Mutations in a minibinder designed against Actinocorallia acyl carrier protein

Target, acyl carrier protein from Actinocorallia: MEAVLDRVNALVLKAVPELEPGFAAADSFADVLGVDSLSVVEIMTNVEKEFGFDFEDAEIAHVQNVQDILDAILSRQ

Starting binder: PSPPERRAIGEEILREVDALLASAERRFAGDDPEARAEAREDLILMFRRLAKNGEDEGVTEAEIAAFKREAQEIFRQ

Folding the sequences together gives this model.
Amino acid sequence: MEAVLDRVNALVLKAVPELEPGFAAADSFADVLGVDSLSVVEIMTNVEKEFGFDFEDAEIAHVQNVQDILDAILSRQ
Amino acid sequence: PSPPERRAIGEEILREVDALLASAERRFAGDDPEARAEAREDLILMFRRLAKNGEDEGVTEAEIAAFKREAQEIFRQ
């Protein structure tokens, strides 16, 4: 869990380098972090490449935060 | 495909991208919220395609990044 979280956070910062580190997994990309929907798509694509799976379209549409991404990764392990 | 064939495919995709950007700009400039929502969805889906498959389809990272910036600029209208 903690190692997966660290890897996902790094991918978030790779897509959005201006974002301040230290955000919480529950923080909304849109409402708290100010991350636009294109950047969320980029984050999720980075996750797909890193962890070797493809998100379903419904998952892309409904992800709101890092915790949602973690849940999706863990469901495949 | 060979590298020249892959680049030819990429160039065709970039023409599609240019047409999409022009259409999306017109739709965002208007007063129709549904047209804006459709344009937004079209831009997001194209970015997902490019982020996921662009390298294999002959589109460079720089070209993908440029599309992201242009789409973000349109969203700010």

All structures and changes in binding described here were computed, not measured.

Mutant 1. F75Y added a hydroxyl to binder Phe75, which packed from helix 3 against target Leu38. In the prediction, it appeared to impair binding. Tyr75 still lay against Leu38, so the contacts did not explain the loss, although a hydroxyl may be costly beside a nonpolar surface. Phe75 was retained.

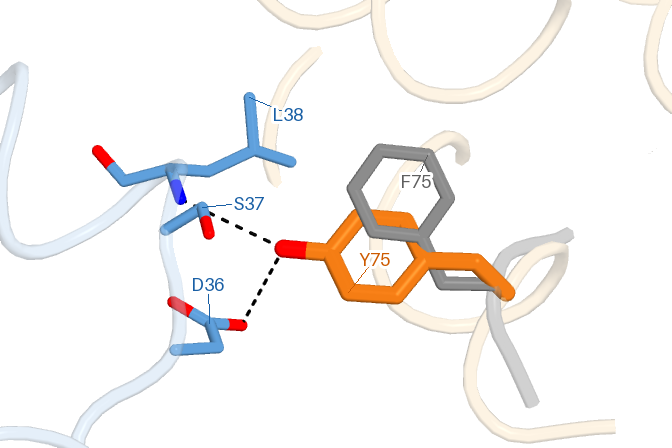
F75Y near target Asp36, Ser37 and Leu38, with the old side chain in gray, the new one in orange and target residues in blue. Each close-up shows one of several predicted models, with close polar atoms joined by dashes; the text follows the consensus of the predictions, so the two can differ.

Mutant 2. K68N replaced Lys68 of helix 3, which formed a salt bridge with target Glu42, packed against Leu38 and Ser39, and hydrogen-bonded to Ser39 and the Ala15 backbone. In this binder, the mutation sharply reduced predicted binding and was dropped. No reliable complex was obtained; asparagine probably lacked the reach and charge to replace lysine.

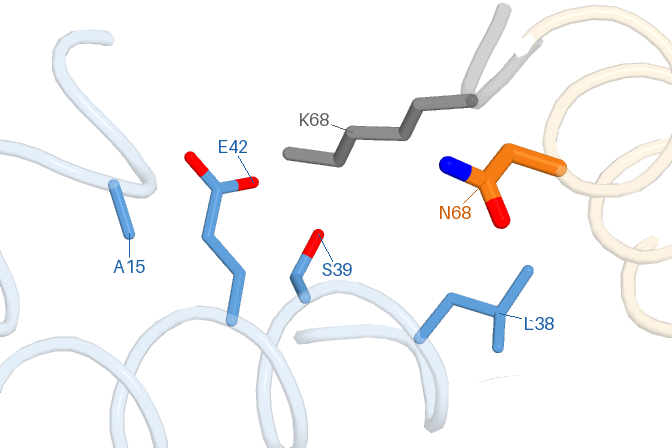
K68N with target Ala15, Leu38, Ser39 and Glu42.

Mutant 3. L43R, K52R and Q72L were combined. On helix 2, Leu43 grazed target Leu38 and Lys52 formed a salt bridge with Asp54; on helix 3, Gln72 packed and hydrogen-bonded with target Asp36. Incorporating the set was predicted to reduce affinity greatly, and it was discarded. The binder's placement became uncertain. Leucine could not preserve the hydrogen bond to Asp36, but no mutation could be blamed individually.

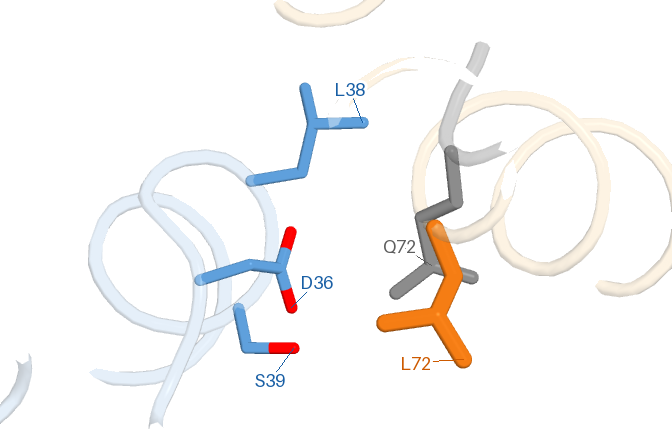
Q72L, laid onto the earlier design's pose, with target Asp36, Leu38 and Ser39.

Mutant 4. R40Q removed the charge of Arg40 on helix 2, a hydrogen-bond partner of target Ser37. Swapping in glutamine left an about equally good binder in the model. Gln40 only brushed Ser37, suggesting that the hydrogen bond contributed little. Arg40 stayed.

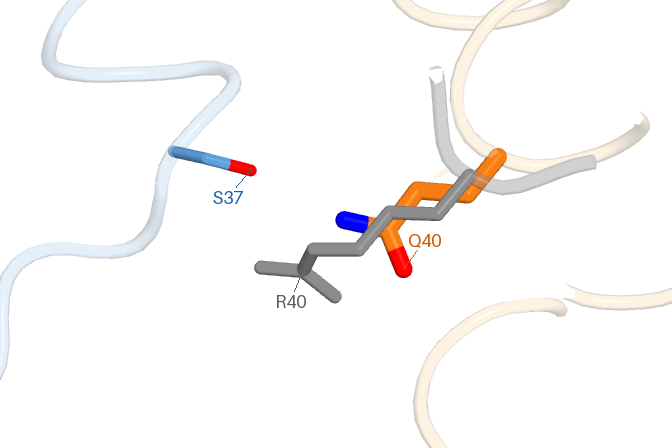
R40Q beside target Ser37.

Mutant 5. R40K, A51E and K52F altered helix 2, where Arg40 bonded to target Ser37, Ala51 packed against Thr45 and made a backbone hydrogen bond to Lys49, and Lys52 paired with Asp54. Versus the best design so far, the mutant was predicted to bind far worse and was set aside. Lys40 scarcely reached Ser37, Phe52 traded the salt bridge for packing against target Thr45 and Glu48, and binder Phe47 lost touch with Val41. Glu51 kept the backbone bond but approached target Glu42, so charge repulsion may have contributed.

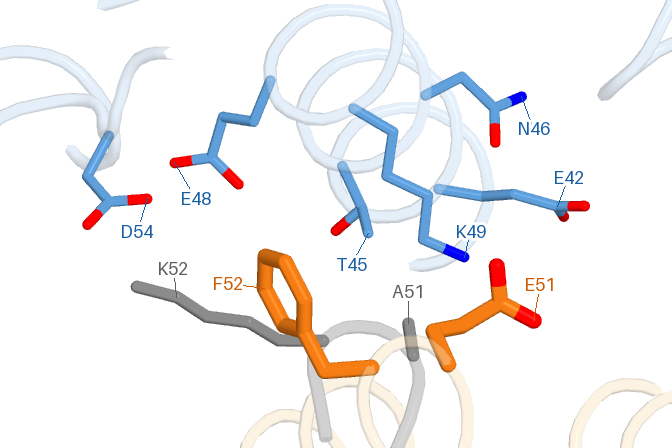
A51E and K52F with target Glu42, Thr45, Asn46, Glu48, Lys49 and Asp54.

Mutant 6. R40H, F47Y and R48K also lay on helix 2. Arg40 bonded to target Ser37, Phe47 packed against Leu38, Val41 and Glu42, and Arg48 lay against Val41 and Ile60 while forming a salt bridge with target Glu48. The expectation from modelling was much weaker binding, and the set was not kept. Tyr47 preserved its packing and added a hydrogen bond to Glu42, and binder Ile44 settled against Leu38. However, His40 hardly touched Ser37, and Lys48 retained only Val41. Losing the Glu48 and Ile60 contacts plausibly outweighed the gains.

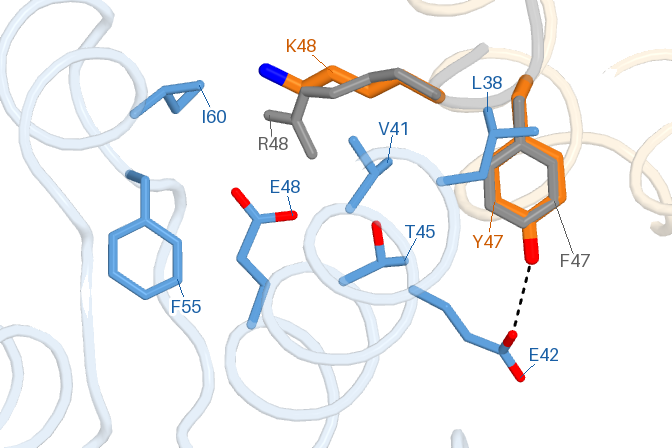
F47Y and R48K with target Leu38, Val41, Glu42, Thr45, Glu48, Phe55 and Ile60.

Mutant 7. R48E reversed the charge of binder Arg48, the partner of target Val41, Ile60 and Glu48. It appeared to impair predicted binding severely, so arginine remained. The model found no dependable binding mode, probably because a carboxylate would repel target Glu48 and suit the neighboring hydrophobic residues poorly.

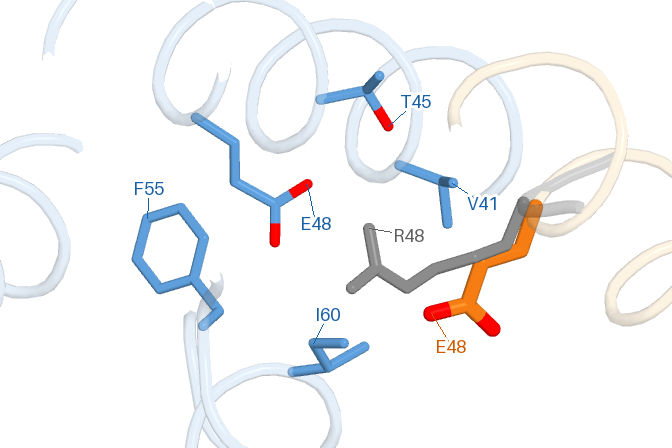
R48E with target Val41, Thr45, Glu48, Phe55 and Ile60.

Mutant 8. K68L put a nonpolar side chain in place of the lysine contacting target Ala15, Leu38, Ser39 and Glu42. In this binder, it greatly reduced computed binding and was rejected. Leu68 packed against Leu38 and Glu42 but made no polar bonds. Binder Gln72 shifted its hydrogen bond from Asp36 to Glu42 and met Leu38, Ile44 gained packing with Val41, and Ala51 lost Thr45 and Lys49. Packing apparently could not replace the lysine's charged tip.

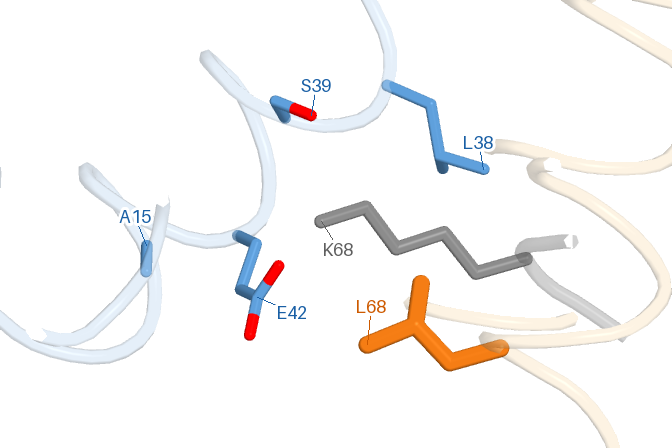
K68L with target Ala15, Leu38, Ser39 and Glu42.

Mutant 9. A71R enlarged Ala71 of helix 3, which lay at the fringe of target Leu38. Incorporating arginine was predicted to lower affinity substantially, and alanine was kept. No trustworthy pose emerged; a long, charged side chain may not have fitted beside Leu38.

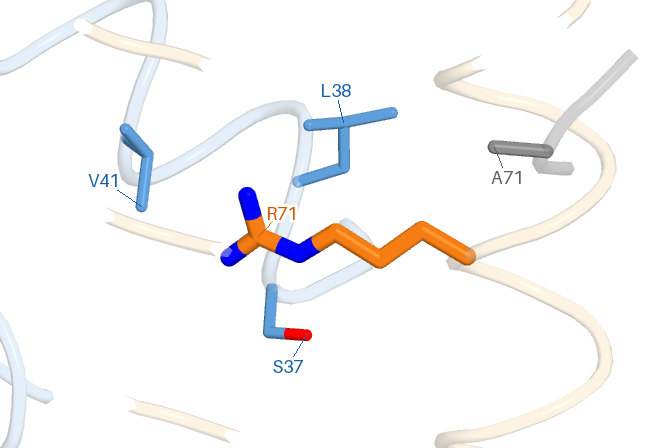
A71R with target Ser37, Leu38 and Val41.

Mutant 10. I44V, K52R and K68R were conservative substitutions. Ile44 of helix 2 lightly touched target Ser37, Leu38 and Val41, while Lys52 paired with Asp54, and Lys68 with Glu42 alongside its Ala15, Leu38 and Ser39 contacts. Swapping in all three left a much weaker binder in the prediction, and none was adopted. Val44 remained loosely engaged. Arg52 added a salt bridge to target Glu48 and Arg68 one to Asp36, while binder Glu41 reached Ala61 and Leu45 reached Asp57 and Ile60. Arg68 missed Ala15, and Ala51 lost Thr45 and Lys49, but the contacts did not readily explain so large a decline.

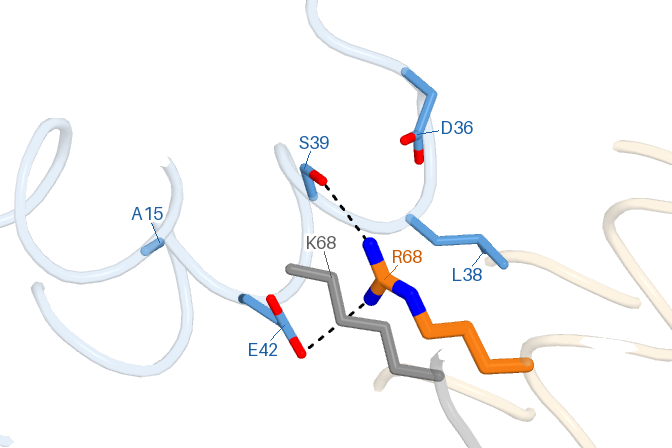
K68R with target Ala15, Asp36, Leu38, Ser39 and Glu42.

Mutant 11. L43F, I44G and R48Y changed helix 2, where Leu43 skimmed target Leu38, Ile44 skimmed Ser37, Leu38 and Val41, and Arg48 engaged Val41, Ile60 and Glu48. Against the best design so far, predicted binding was far worse, and the mutant was abandoned. It could not be placed with confidence. Glycine may have destabilized the helix and tyrosine removed a salt bridge, but their effects were not separated.

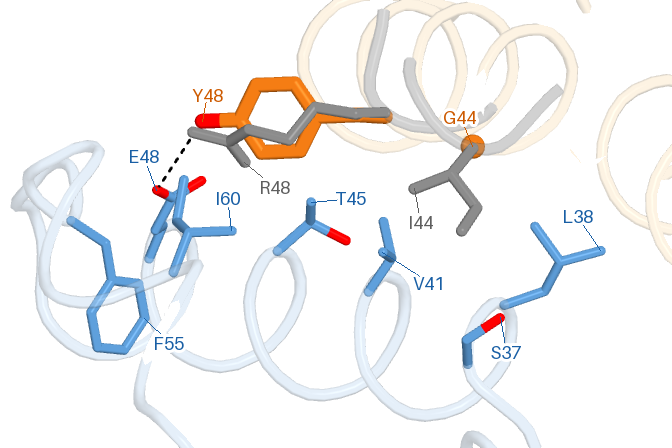
R48Y and I44G with target Ser37, Leu38, Val41, Thr45, Glu48, Phe55 and Ile60.

Mutant 12. I44W, F47Y and R48H replaced the loosely engaged Ile44, the Phe47 covering target Leu38, Val41 and Glu42, and the Arg48 contacting Val41, Ile60 and Glu48. Modelling suggested stronger binding, and this became the best design so far. Trp44 hydrogen-bonded to Ser37 and packed against Ser37, Val41 and Ala61. Tyr47 added a hydrogen bond to Glu42, and His48 bonded to target Glu48 while keeping Ile60. Binder Leu45 gained Asp57 and Ile60, and Lys52 a salt bridge to Glu48. Fuller coverage probably helped, although credit belonged to the set: F47Y had also appeared in mutant 6.

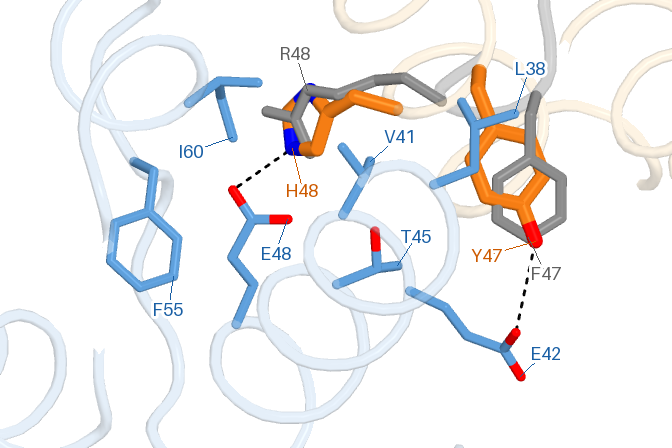
R48H and F47Y with target Leu38, Val41, Glu42, Thr45, Glu48, Phe55 and Ile60.

Mutant 13. Q72R introduced a charge at Gln72, which now packed against target Asp36 and Leu38 and hydrogen-bonded to Asp36. It appeared to impair binding markedly in the model, and glutamine stayed. Arg72 formed a salt bridge with Asp36 and a hydrogen bond with Ser39 but no longer packed against Asp36 or Leu38. Exposed polar bonds may have been poor compensation for that fit.

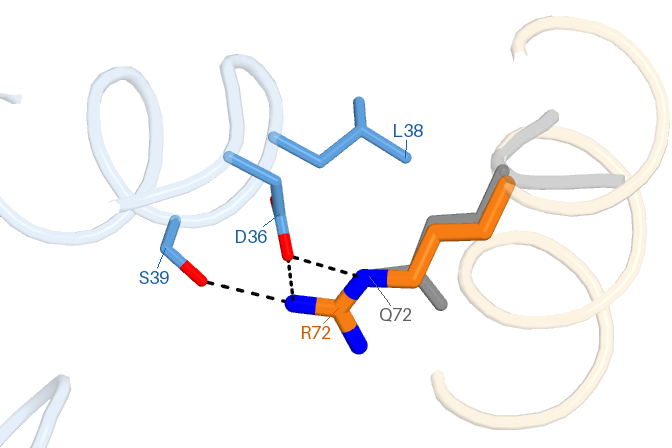
Q72R with target Asp36, Leu38 and Ser39.

Mutant 14. W44L shrank the tryptophan that bonded to target Ser37 and covered Val41 and Ala61. In this binder, leucine boosted predicted binding and was carried forward. Leu44 packed against Ser37, Leu38 and Val41. Binder Arg40 regained its bond to Ser37, His48 reached Val41 and Ala71 met Leu38, although Lys68 lost its bond to Ser39. The smaller side chain probably let both helices seat more snugly on the hydrophobic patch.

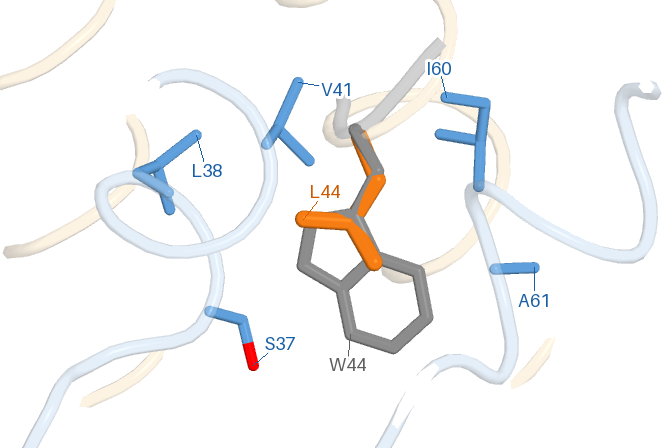
W44L with target Ser37, Leu38, Val41, Ile60 and Ala61.

Mutant 15. A51L extended Ala51 of helix 2, which rested on target Thr45. Incorporating leucine was predicted to raise affinity, giving a new best design so far. Leu51 packed against Val41 and Glu42 instead, and binder Tyr47 picked up its hydrogen bond to Glu42 again, while Gln72 lost packing with Asp36 and Phe75 with Ser37. Additional nonpolar burial around Val41 was the likely benefit.

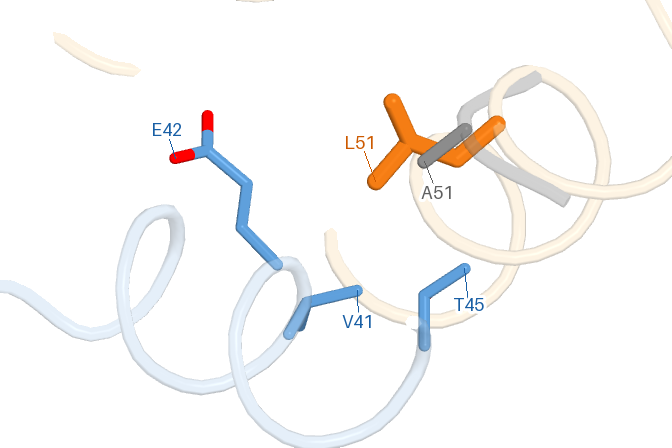
A51L with target Val41, Glu42 and Thr45.

Mutant 16. L51N exchanged the leucine lying against target Val41 and Glu42 for a polar residue of similar size. Swapping in asparagine left a far weaker predicted binder, so leucine was retained. Asn51 hydrogen-bonded to Glu42 and Thr45 and packed against Thr45, but left Val41. Binder Leu44, Lys68 and Ala71 all lost packing with Leu38, suggesting that the new bonds came at the expense of the hydrophobic center.

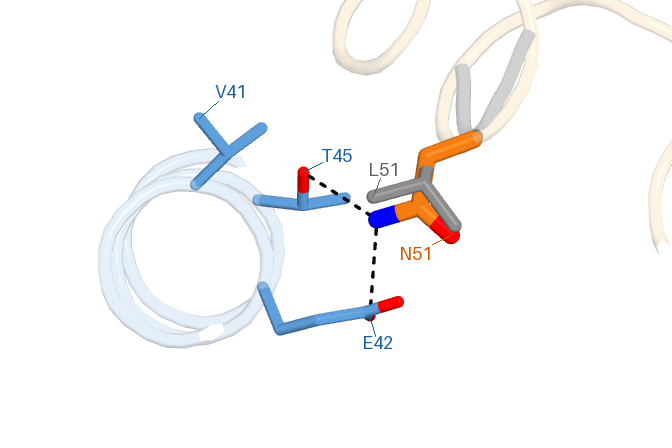
L51N with target Val41, Glu42 and Thr45.

Mutant 17. R40N, L45Q and A71P replaced Arg40, bonded to target Ser37; Leu45 of helix 2, packed against Asp57 and Ile60; and Ala71, packed against Leu38. Compared with the best design so far, the mutant bound far worse in the calculation and was discarded. Asn40 hardly reached Ser37, Gln45 kept only Asp57, and Pro71 still touched Leu38. Binder Lys68 recovered its bond to Ser39, but Tyr47 lost packing with Glu42 and Gln72 with Leu38. Proline strain in helix 3 and the lost Ile60 contact were both plausible causes.

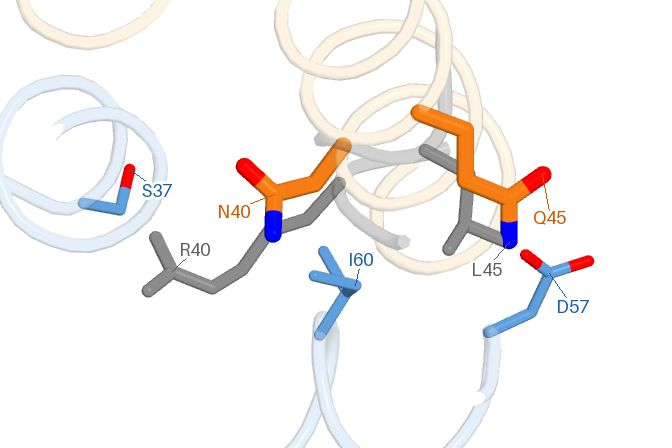
L45Q and R40N with target Ser37, Asp57 and Ile60.

Mutant 18. E41Q neutralized binder Glu41 of helix 2, which packed against target Ala61 and hydrogen-bonded to His62. The model suggested that binding was essentially unchanged. Gln41 kept Ala61 but lost the His62 bond, which therefore seemed dispensable. Glu41 remained.

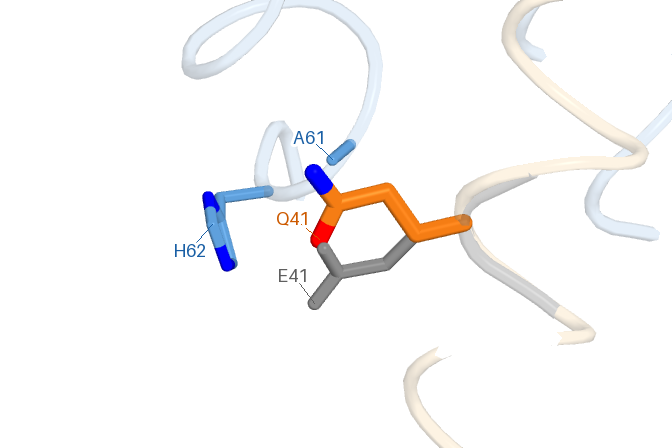
E41Q with target Ala61 and His62.

Mutant 19. E41Y, H48M and F75Q replaced binder Glu41, contacting target Ala61 and His62; His48, packed against Val41, Glu48 and Ile60 and bonded to Glu48; and Phe75, lying on Leu38. Together they appeared to impair predicted binding and were not kept. Tyr41 packed against Asp57 and Ala61, and Met48 against Val41, Thr45 and Ile60. Gln75 bonded to Ser37, and Gln72 regained packing with Asp36. Giving up the Glu48 bond and the aromatic cover on Leu38 may have cost more than these contacts returned.

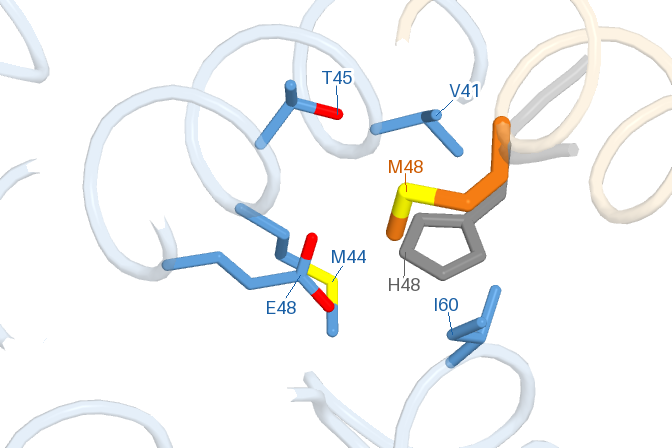
H48M with target Val41, Met44, Thr45, Glu48 and Ile60.

The best design overall was mutant 15, carrying I44L, F47Y, R48H and A51L. Its interface was modelled with confidence, and it was predicted to bind far better than the starting binder.

Final binder: PSPPERRAIGEEILREVDALLASAERRFAGDDPEARAEAREDLLLMYHRLLKNGEDEGVTEAEIAAFKREAQEIFRQ

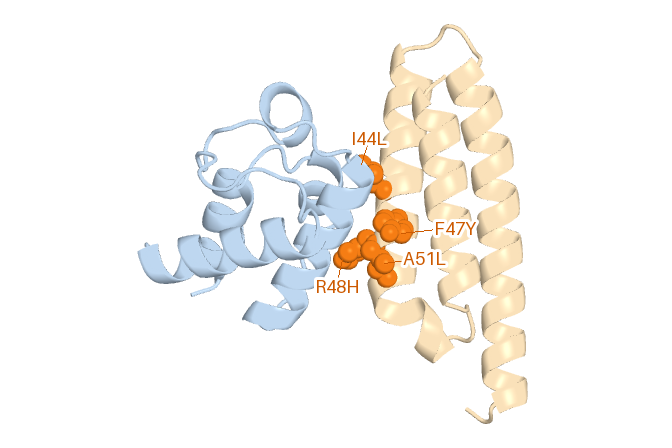
The final complex, with the target in pale blue, the binder in pale orange and side chains that differ from the start as orange spheres.

The predictions favored close hydrophobic coverage of target Leu38, Val41 and Ile60. Leucine was preferred to tryptophan at binder position 44, and to alanine or asparagine at 51. Tyr47 spanned Leu38 and Val41, Leu45 covered Ile60, and a small Ala71, a neutral Gln72 and a nonpolar Phe75 enclosed Leu38 from helix 3.

Around this patch, the predictions favored positive charges or hydrogen-bond donors facing the target's acidic residues: Lys68 and Tyr47 for Glu42, and His48 and Lys52 for Glu48, with Lys52 also reaching Asp54. Tyr47 and His48 were only ever adopted as part of a set. The peripheral hydrogen bonds of binder Arg40 and Glu41 seemed to matter little.

The models disfavored replacing Lys68, placing glutamate at binder position 48 (and probably 51), introducing arginine at 71 or 72, and adding a hydroxyl at 75. New polar bonds generally did not improve predicted binding when they displaced packing on target Leu38 or Val41.